A nanobody against a Propionibacteriaceae L-rhamnose mutarotase

Target, L-rhamnose mutarotase: MPRYCLRGQVRPDQVAEYRRVHTEVWPEMLAALRDAGWHDYSLYVGDDGVLVGFVSTDAGDDLDAIQRRVQGPVNDRWQRSVAALFASEGAPDQAWQVLPEVFHLD

Starting nanobody: EVQLQASGGGLVQAGGSLRLSCAASRSELAGGIGGWYRQAPGKQRELVASIFSDGDTDYPDSVKGRFAISRDNAENTVYLQMNSLKPEDTAVYYCNTYLVFFGSFWGQGTQVTVSS

The two are predicted to dock like this:
């Protein structure tokens, strides 16, 4: 199963709110993610705001495919509900990125 | 590095049309593209069109019936057709990509100027 390592950034003064919001994700948003093929999606954020995530997809899928499938009314409502916490104050240079794997141990 | 590119802006007379395009430089970014936004000087950025995975679209009343968003998955490109343009549509137009729980990345905007 393809697996992706993701790196992003949360403003340090928003870390507590980021943690709170993501411990209370709506059941319908969780269902939308599962239906779109997001597997083992884990997020980690440090006190300095460094954000790291891991997600797996089914064989034959990739990150682009699962991002396309999650688009819809539930995801739109989720994005609006969190926009005031992040996006209205976000800078263009806070883009997320996919990090290459450099080591693996079975 | 430029990861999203909005283009197609320009100067147009009131009543005219423009077609904007938004392309991702990497395929991982293309799946999160689903909206067009605009920002006029001194105003907040506002959503003007959304397109969902099932092809449904949504627009605020200010542009409904005049703007049409569409997506070409083969080209990883999202378009905004703007018809019956008005001076109040003058703004910088942006698209963004979004990764769930990681926030948004905004591409470079394209200026649309509508003269009376």
């Amino acid at each position: 199963m393809p697996r992706y390592c993701l790196r992003g950034q949360v403003r340090p003064d928003q870390v507590a709110e980021y943690r709170r919001v993501h411990t209370e994700v709506w059941p319908e948003m969780l269902a939308a993610l599962r239906d779109a093929g997001w597997h083992d999606y884990s997020l980690y954020v440090g006190d300095d705001g460094v954000l790291v995530g891991f997600v797996s997809t089914d064989a034959g899928d990739d990150l682009d495919a699962i991002q396309r499938r999650v688009q819809g009314p539930v995801n739109d409502r989720w994005q609006r509900s969190v926009a005031a916490l992040f996006a209205s104050e976000g800078a263009p240079d806070q883009a997320w990125q996919v990090l290459p794997e450099v080591f693996h141990l079975d | 590095e430029v990861q999203l590119q909005a283009s197609g802006g320009g100067l147009v007379q009131a009543g005219g049309s423009l077609r904007l395009s938004c392309a991702a430089s990497r395929s991982e970014l293309a799946g999160g593209i689903g909206g067009w936004y605009r920002q006029a000087p001194g105003k907040q950025r506002e959503l003007v069109a959304s397109i969902f995975s099932d092809g449904d679209t949504d627009y605020p009343d200010s542009v409904k019936g005049r703007f049409a968003i569409s997506r070409d998955n083969a080209e990883n490109t999202v378009y905004l057709q703007m018809n019956s343009l008005k001076p109040e549509d003058t703004a910088v137009y942006y698209c963004n990509t979004y990764l769930v729980f990681f926030g948004s990345f905004w591409g470079q905007g394209t200026q649309v100027t509508v003269s009376s």

The site is a largely hydrophobic pocket bounded by target strands (L6, L43, L51), helices (Y18, H22, L33, W78) and loops (W38, Y41, W96), beside a polar helical stretch from D64 to R80. The binder's CDR3 reaches into the pocket, while CDR1 and CDR2 meet the polar stretch. All structures and binding effects here are computed predictions, not experimental findings.

Numbering is sequential along each chain, with no antibody scheme. Mutations are always in the binder, and each candidate is built on and compared with the reference, the best design so far.

1. F102→Y adds a hydroxyl to a CDR3 ring that sits among target L6, R7, G8, L43, L51, G53 and W96. The change decreases predicted affinity, and the starting design remains the reference. No reliable bound arrangement emerges. This apolar recess probably offers the hydroxyl neither room nor a partner.

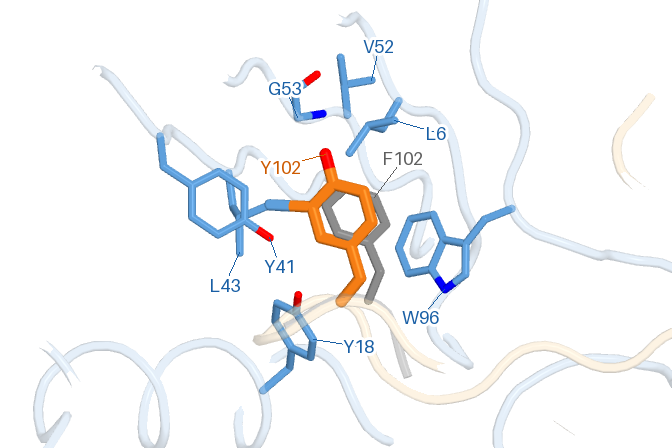
F102→Y near target L6, L43 and W96, with the old side chain gray, the new one orange and target residues blue. Here and below, any dashes link polar atoms that lie close in one sampled model; the description keeps to bonds found in a majority of the models.

2. F101→L replaces the neighboring ring, which touches target H22, V25, L33, Y41, L43 and W78 while its backbone hydrogen-bonds to Y18. This is probably a better binder by prediction, and it becomes the reference. Leucine keeps target V25, L33, Y41 and W78, and the backbone now bonds to H22 as well as Y18. The smaller side chain may let the loop seat more comfortably, outweighing a hydrogen bond lost between binder N76 and target R68.

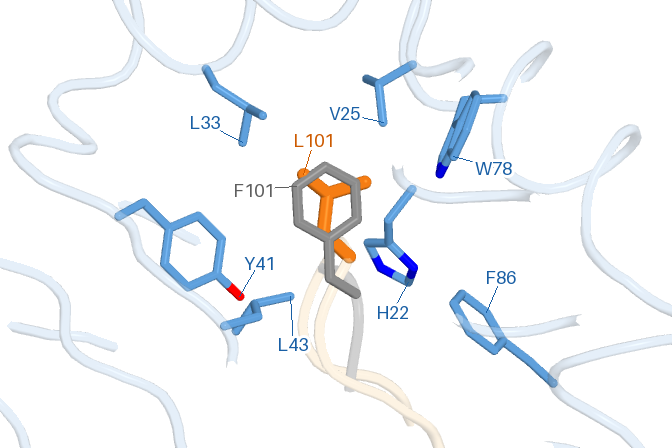
F101→L with target H22, V25, L33, Y41 and W78.

3. D58→E lengthens a CDR2 acid that forms a salt bridge with target R80. Candidate and reference are predicted to bind about equally, so D58 stays. Glutamate makes the same bridge, and the flexible arginine can presumably accommodate either length.

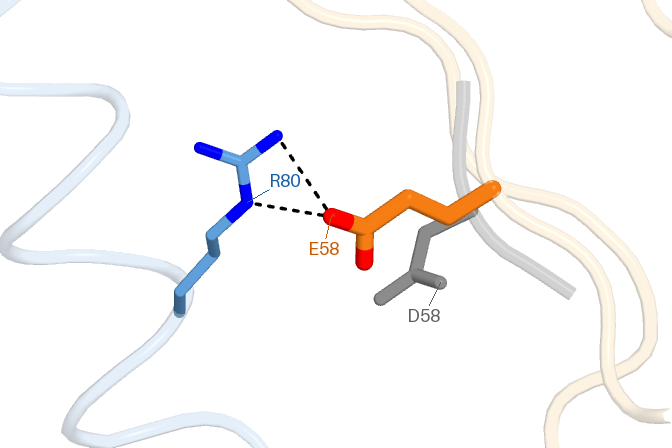
D58→E with target R80.

4. G103→R puts a long cation where CDR3 only grazes target F86 and W96. Predicted binding is about the same, and the mutation is not kept. The arginine pairs with target E89 and D93, bonds to the Q9 backbone and touches L51, while binder D58 loses its bridge to target R80. The cost of desolvating and ordering the arginine may cancel what it gains.

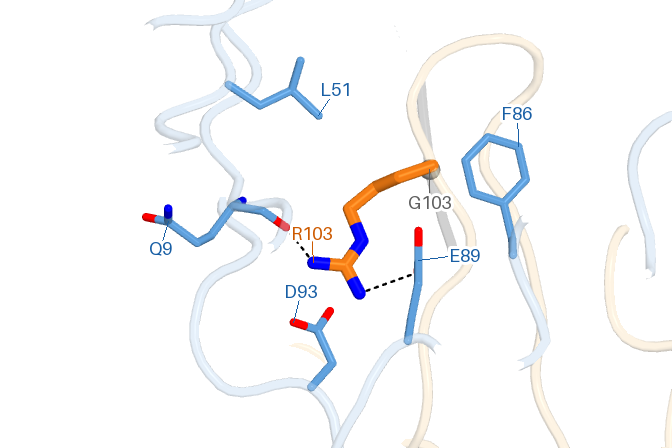
G103→R with target Q9, L51, E89 and D93.

5. D54→E/Y98→M/L101→V/F102→L alters an acid close to target D76, a tyrosine hydrogen-bonded to target Q67, Q71 and N75, and both residues at the CDR3 tip. The modelled interface binds far worse, and the reference stands. M98 makes none of those bonds, V101 loses target V25, L33, Y41 and W78, and L102 retains packing only against L6 and L43. An underfilled pocket is a likely cause, though no single mutation can be blamed.

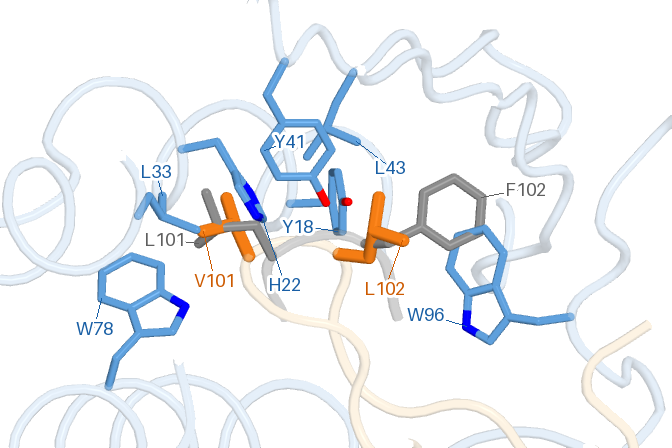
F102→L/L101→V with target Y18, H22, L43 and W78.

6. F102→P replaces the ring lying against the target's strands, at a position whose backbone bonds to target Y18 in the reference. Predicted affinity drops sharply, so F102 stays. The complex can no longer be modelled with confidence. Proline fills much less space, lacks an amide hydrogen and restricts the backbone, any of which could disrupt the tip.

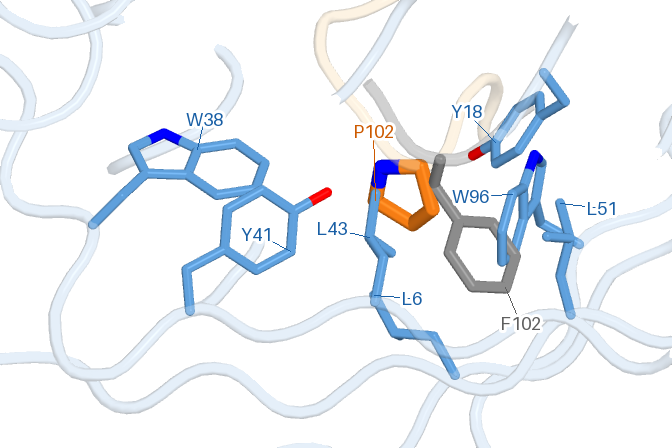
F102→P with target L6, Y18, L43 and L51.

7. D56→Y/Y98→F/L99→Q/G103→A changes an acid paired with target R80, the hydrogen-bonding tyrosine, a leucine against target L6, W38, Q67 and W96, and the glycine after the tip. The prediction is a much poorer binder, which is set aside. Y56 finds no lasting partner, F98 keeps only target Q79, Q99 keeps only W96, and A103 makes little contact. Polar and hydrophobic contacts disappear together, so their shares cannot be separated.

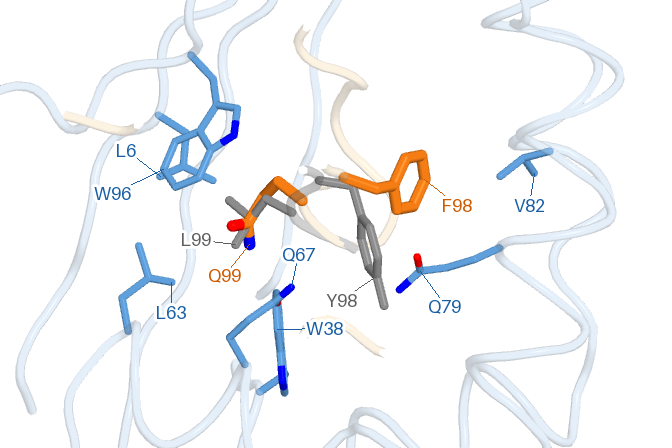
L99→Q/Y98→F with target W38, Q67, Q79 and W96.

8. G31→T/D54→N/Y98→N/L99→D combines changes at a glycine brushing target Q71, the acid near target D76, and the same tyrosine and leucine in CDR3. Against the reference, this candidate is predicted to bind far more weakly and is dropped. Its placement on the target is uncertain. Putting aspartate against hydrophobic target L6, W38 and W96 is a plausible penalty, but it is not tested alone.

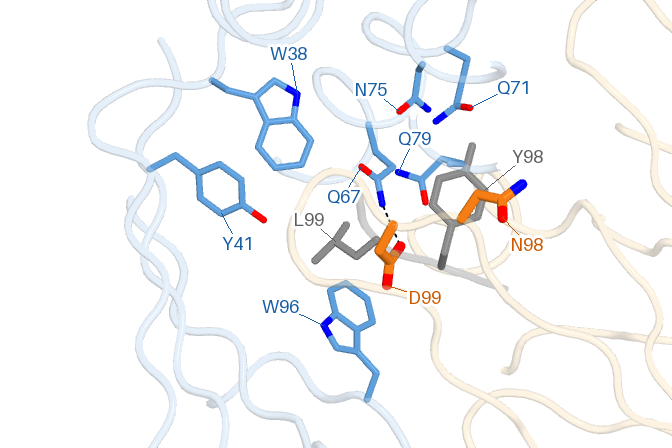
L99→D/Y98→N with target W38, Q67, Q79 and W96.

9. S53→Y enlarges a CDR2 serine that touches target Q71 and bonds to D76 through both side chain and backbone. Computed binding is essentially unchanged, and serine stays. Tyrosine keeps the backbone bond and lies along target Q71 and G72, apparently trading the side-chain bond for surface contact.

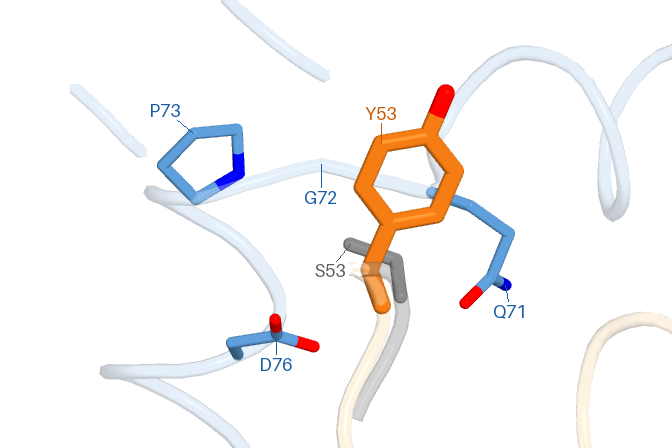
S53→Y with target Q71, G72 and D76.

10. F105→I removes a CDR3 ring resting along target D93, Q94, A95 and W96. The interface is expected to bind no differently, and the reference is retained. Isoleucine touches only target W96. Binder Y98 also loses its bonds to target Q71 and N75, and binder D58 its salt bridge. Either these interactions contribute little, or new contacts, such as binder I33 against target Q79, compensate.

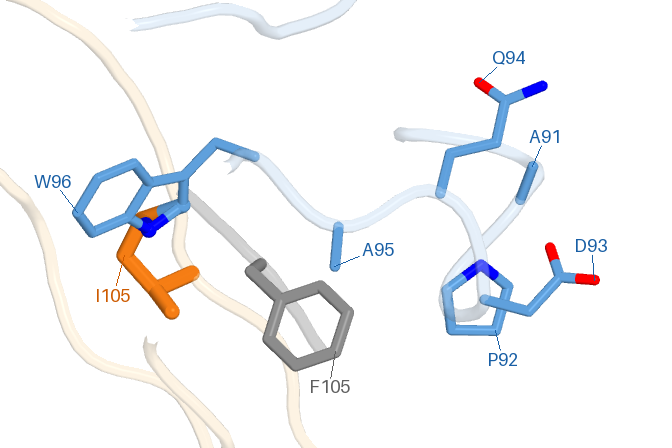
F105→I with target D93, Q94, A95 and W96.

11. L99→H puts an imidazole in place of the leucine against target L6, W38, Q67 and W96. The change lowers predicted affinity and is not carried forward. Histidine still reaches target L6, W38 and W96, but loses Q67. Burying its polar nitrogens among these hydrophobic side chains is probably unfavorable.

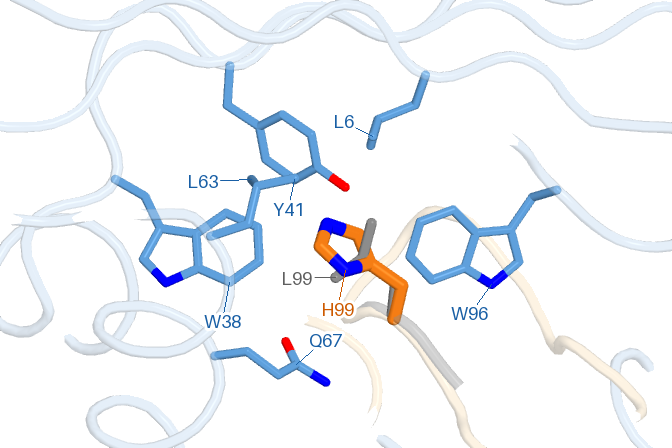
L99→H with target L6, W38, Q67 and W96.

12. E28→R/S53→M/L101→V/S104→D changes a CDR1 acid touching target D64, the serine bonded to target D76, the pocket leucine, and a serine skimming target F86. The candidate is predicted to be a far worse binder, leaving the reference in place. No dependable binding geometry is found. It shares L101→V with candidate 5, which casts suspicion on valine without isolating its effect.

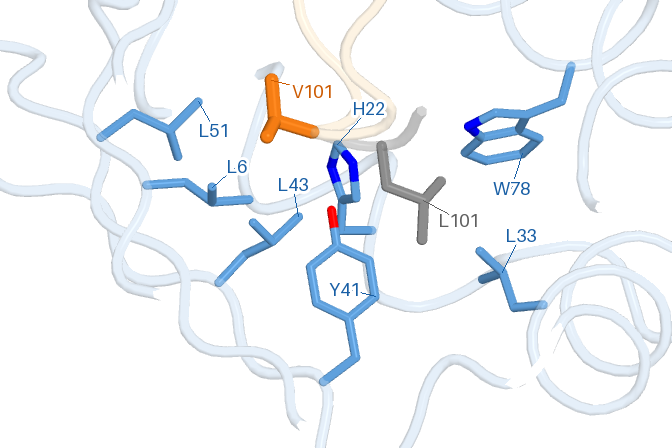
L101→V with target H22, L33, Y41 and W78.

13. L101→W places the largest side chain among target V25, L33, Y41 and W78. Compared with the reference, the predicted binding is much weaker, so leucine stays. Tryptophan touches the same residues as the original phenylalanine and, like it, lacks the backbone bond to target H22. The pocket seems to have a size limit, with leucine fitting, phenylalanine tolerated and tryptophan crowding it.

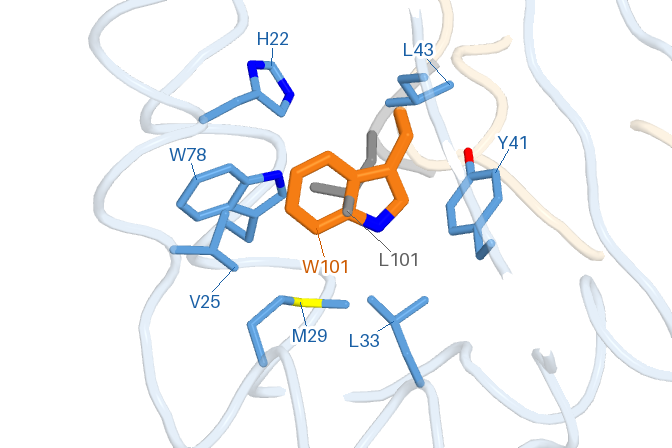
L101→W with target H22, V25, L33, Y41 and W78.

14. G32→D/S53→K/D56→G/S104→I alters a glycine grazing target Q67, the binder's partners for target D76 and R80, and the serine near target F86. Modelled binding is weaker, and the set is discarded. D32 and K53 touch target Q71 and I104 meets F86, but position 53 no longer bonds to D76, and binder positions 56 and 58 both lose their bridges to R80. Losing these polar interactions together may explain the decline.

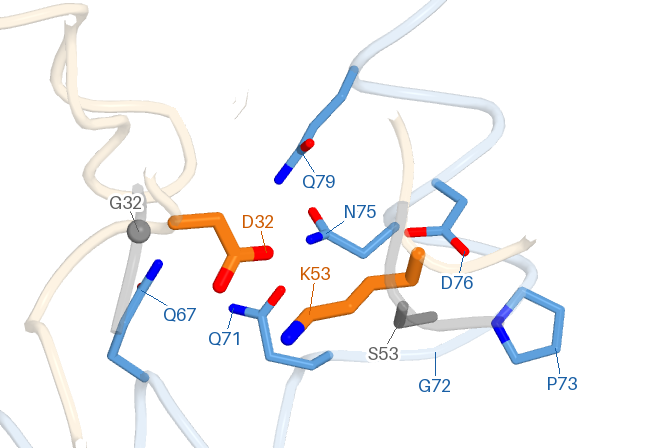
S53→K/G32→D with target Q67, Q71 and D76.

15. E28→L/I33→P/F52→W/S104→P changes the acid beside target D64, an isoleucine with no stable contact, a CDR2 ring against target D76 and R80, and the serine near target F86. The interface is predicted to bind better, and all four mutations enter the reference. L28 meets target Q67 and W96, P33 meets Q79, W52 keeps D76 and R80, and P104 rests on F86. Binder R26 also gains a salt bridge to target D64. Removing an acid beside an acid and stiffening the loops could both help, but the credit belongs to the set.

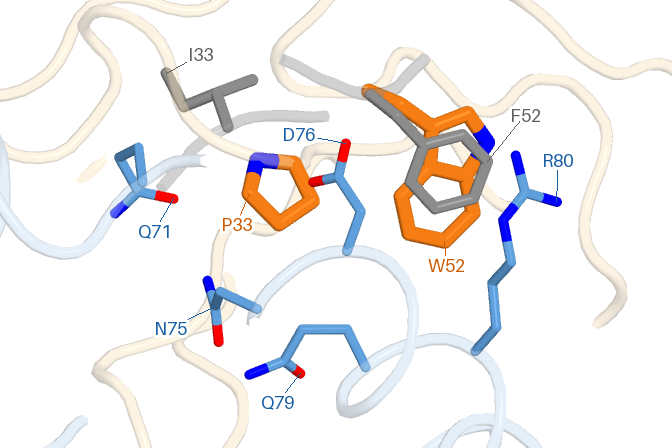
F52→W/I33→P with target D76, Q79 and R80.

16. L99→F tries an apolar ring against target L6, W38, Q67 and W96. This does not appreciably alter predicted affinity, and L99 is retained. Phenylalanine keeps those contacts and adds target L63. Taken with histidine, the result suggests that hydrophobicity matters more here than exact shape.

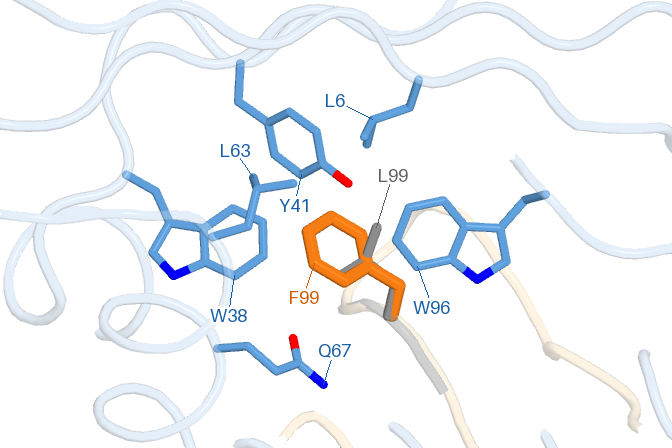
L99→F with target L6, W38, L63, Q67 and W96.

17. A30→S adds a hydroxyl to a CDR1 residue that only just reaches target Q71. The prediction is a better binder, which becomes the reference. Serine has no persistent contact with the target, although binder W52 now also touches target Q79. The contacts do not clearly explain the gain, which may be an indirect effect on loop shape.

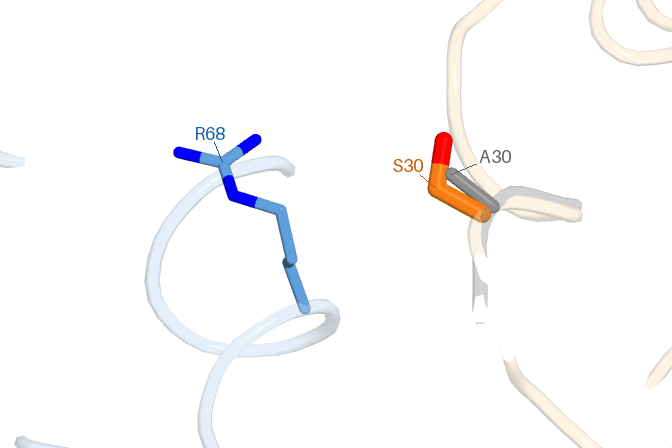
A30→S with target R68.

18. R26→Y replaces the CDR1 arginine paired with target D64. The candidate is predicted to bind more weakly than the reference, so arginine stays. Tyrosine makes only glancing contact with target D64, and the lost charge pair is the likely cost.

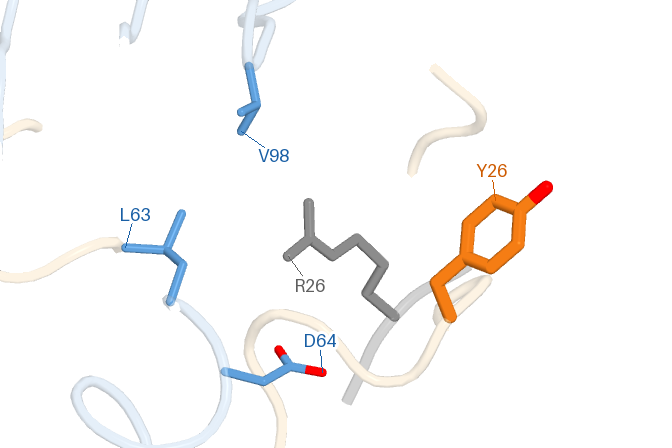
R26→Y with target L63, D64 and V98.

19. L101→D puts an acid of similar shape in place of the leucine among target V25, L33, Y41 and W78. Predicted binding is far weaker, and the reference holds. Aspartate hydrogen-bonds to target H22 and W78 but gives up V25, L33 and Y41. The new bonds probably cannot pay for burying a charge and losing that hydrophobic contact.

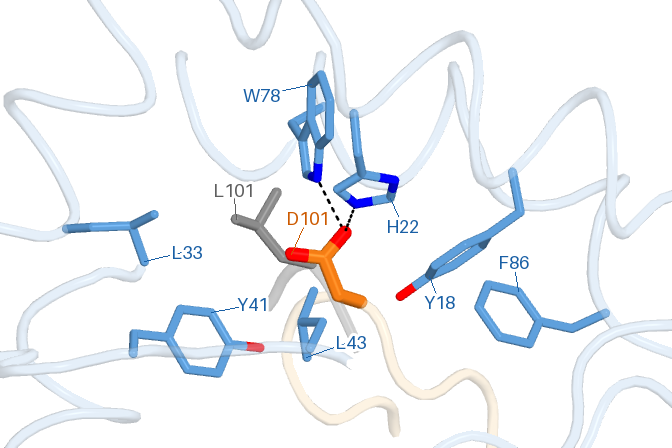
L101→D with target H22, L33, Y41 and W78.

The best design is candidate 17, carrying E28→L/A30→S/I33→P/F52→W/F101→L/S104→P. It has a confidently modelled interface and is predicted to bind far better than the starting nanobody.

Final nanobody: EVQLQASGGGLVQAGGSLRLSCAASRSLLSGGPGGWYRQAPGKQRELVASIWSDGDTDYPDSVKGRFAISRDNAENTVYLQMNSLKPEDTAVYYCNTYLVLFGPFWGQGTQVTVSS

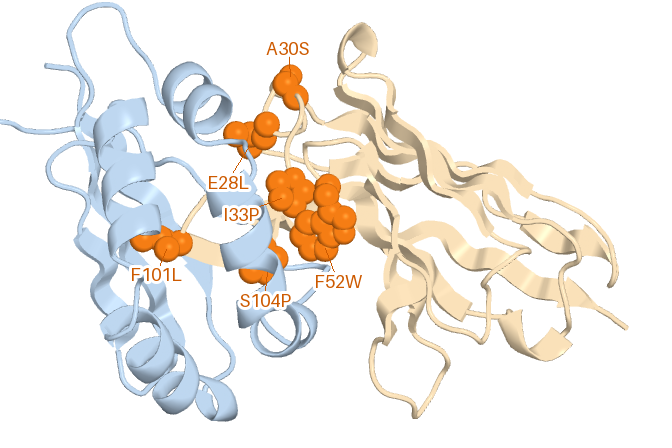
The final complex, with the target pale blue, the binder pale orange and side chains that differ from the start as orange spheres.

For this target, the predictions favor a hydrophobic CDR3 tip of closely matched size. Binder position 101 prefers leucine, with backbone bonds to target Y18 and H22, and 102 prefers phenylalanine against the strands. Position 99 takes leucine or phenylalanine. V100, never varied, touches target L33, W38 and V70 and makes backbone bonds to Y41 and Q67.

Around the pocket, the predictions favor binder R26 opposite target D64. The best design also has S53 bonded to target D76, acids at 56 and 58 facing target R80, and Y98 against target Q79 and F86, although the individual value of these is less clear. Binder L28, P33, W52 and P104 are supported as a group, and S30 on its own. The single substitutions at 53, 58, 103 and 105 make little predicted difference, even when they add contacts. The changes to avoid are tryptophan or aspartate at 101, tyrosine or proline at 102, polar side chains at 99, and probably any shrinking of the tip to valine at 101.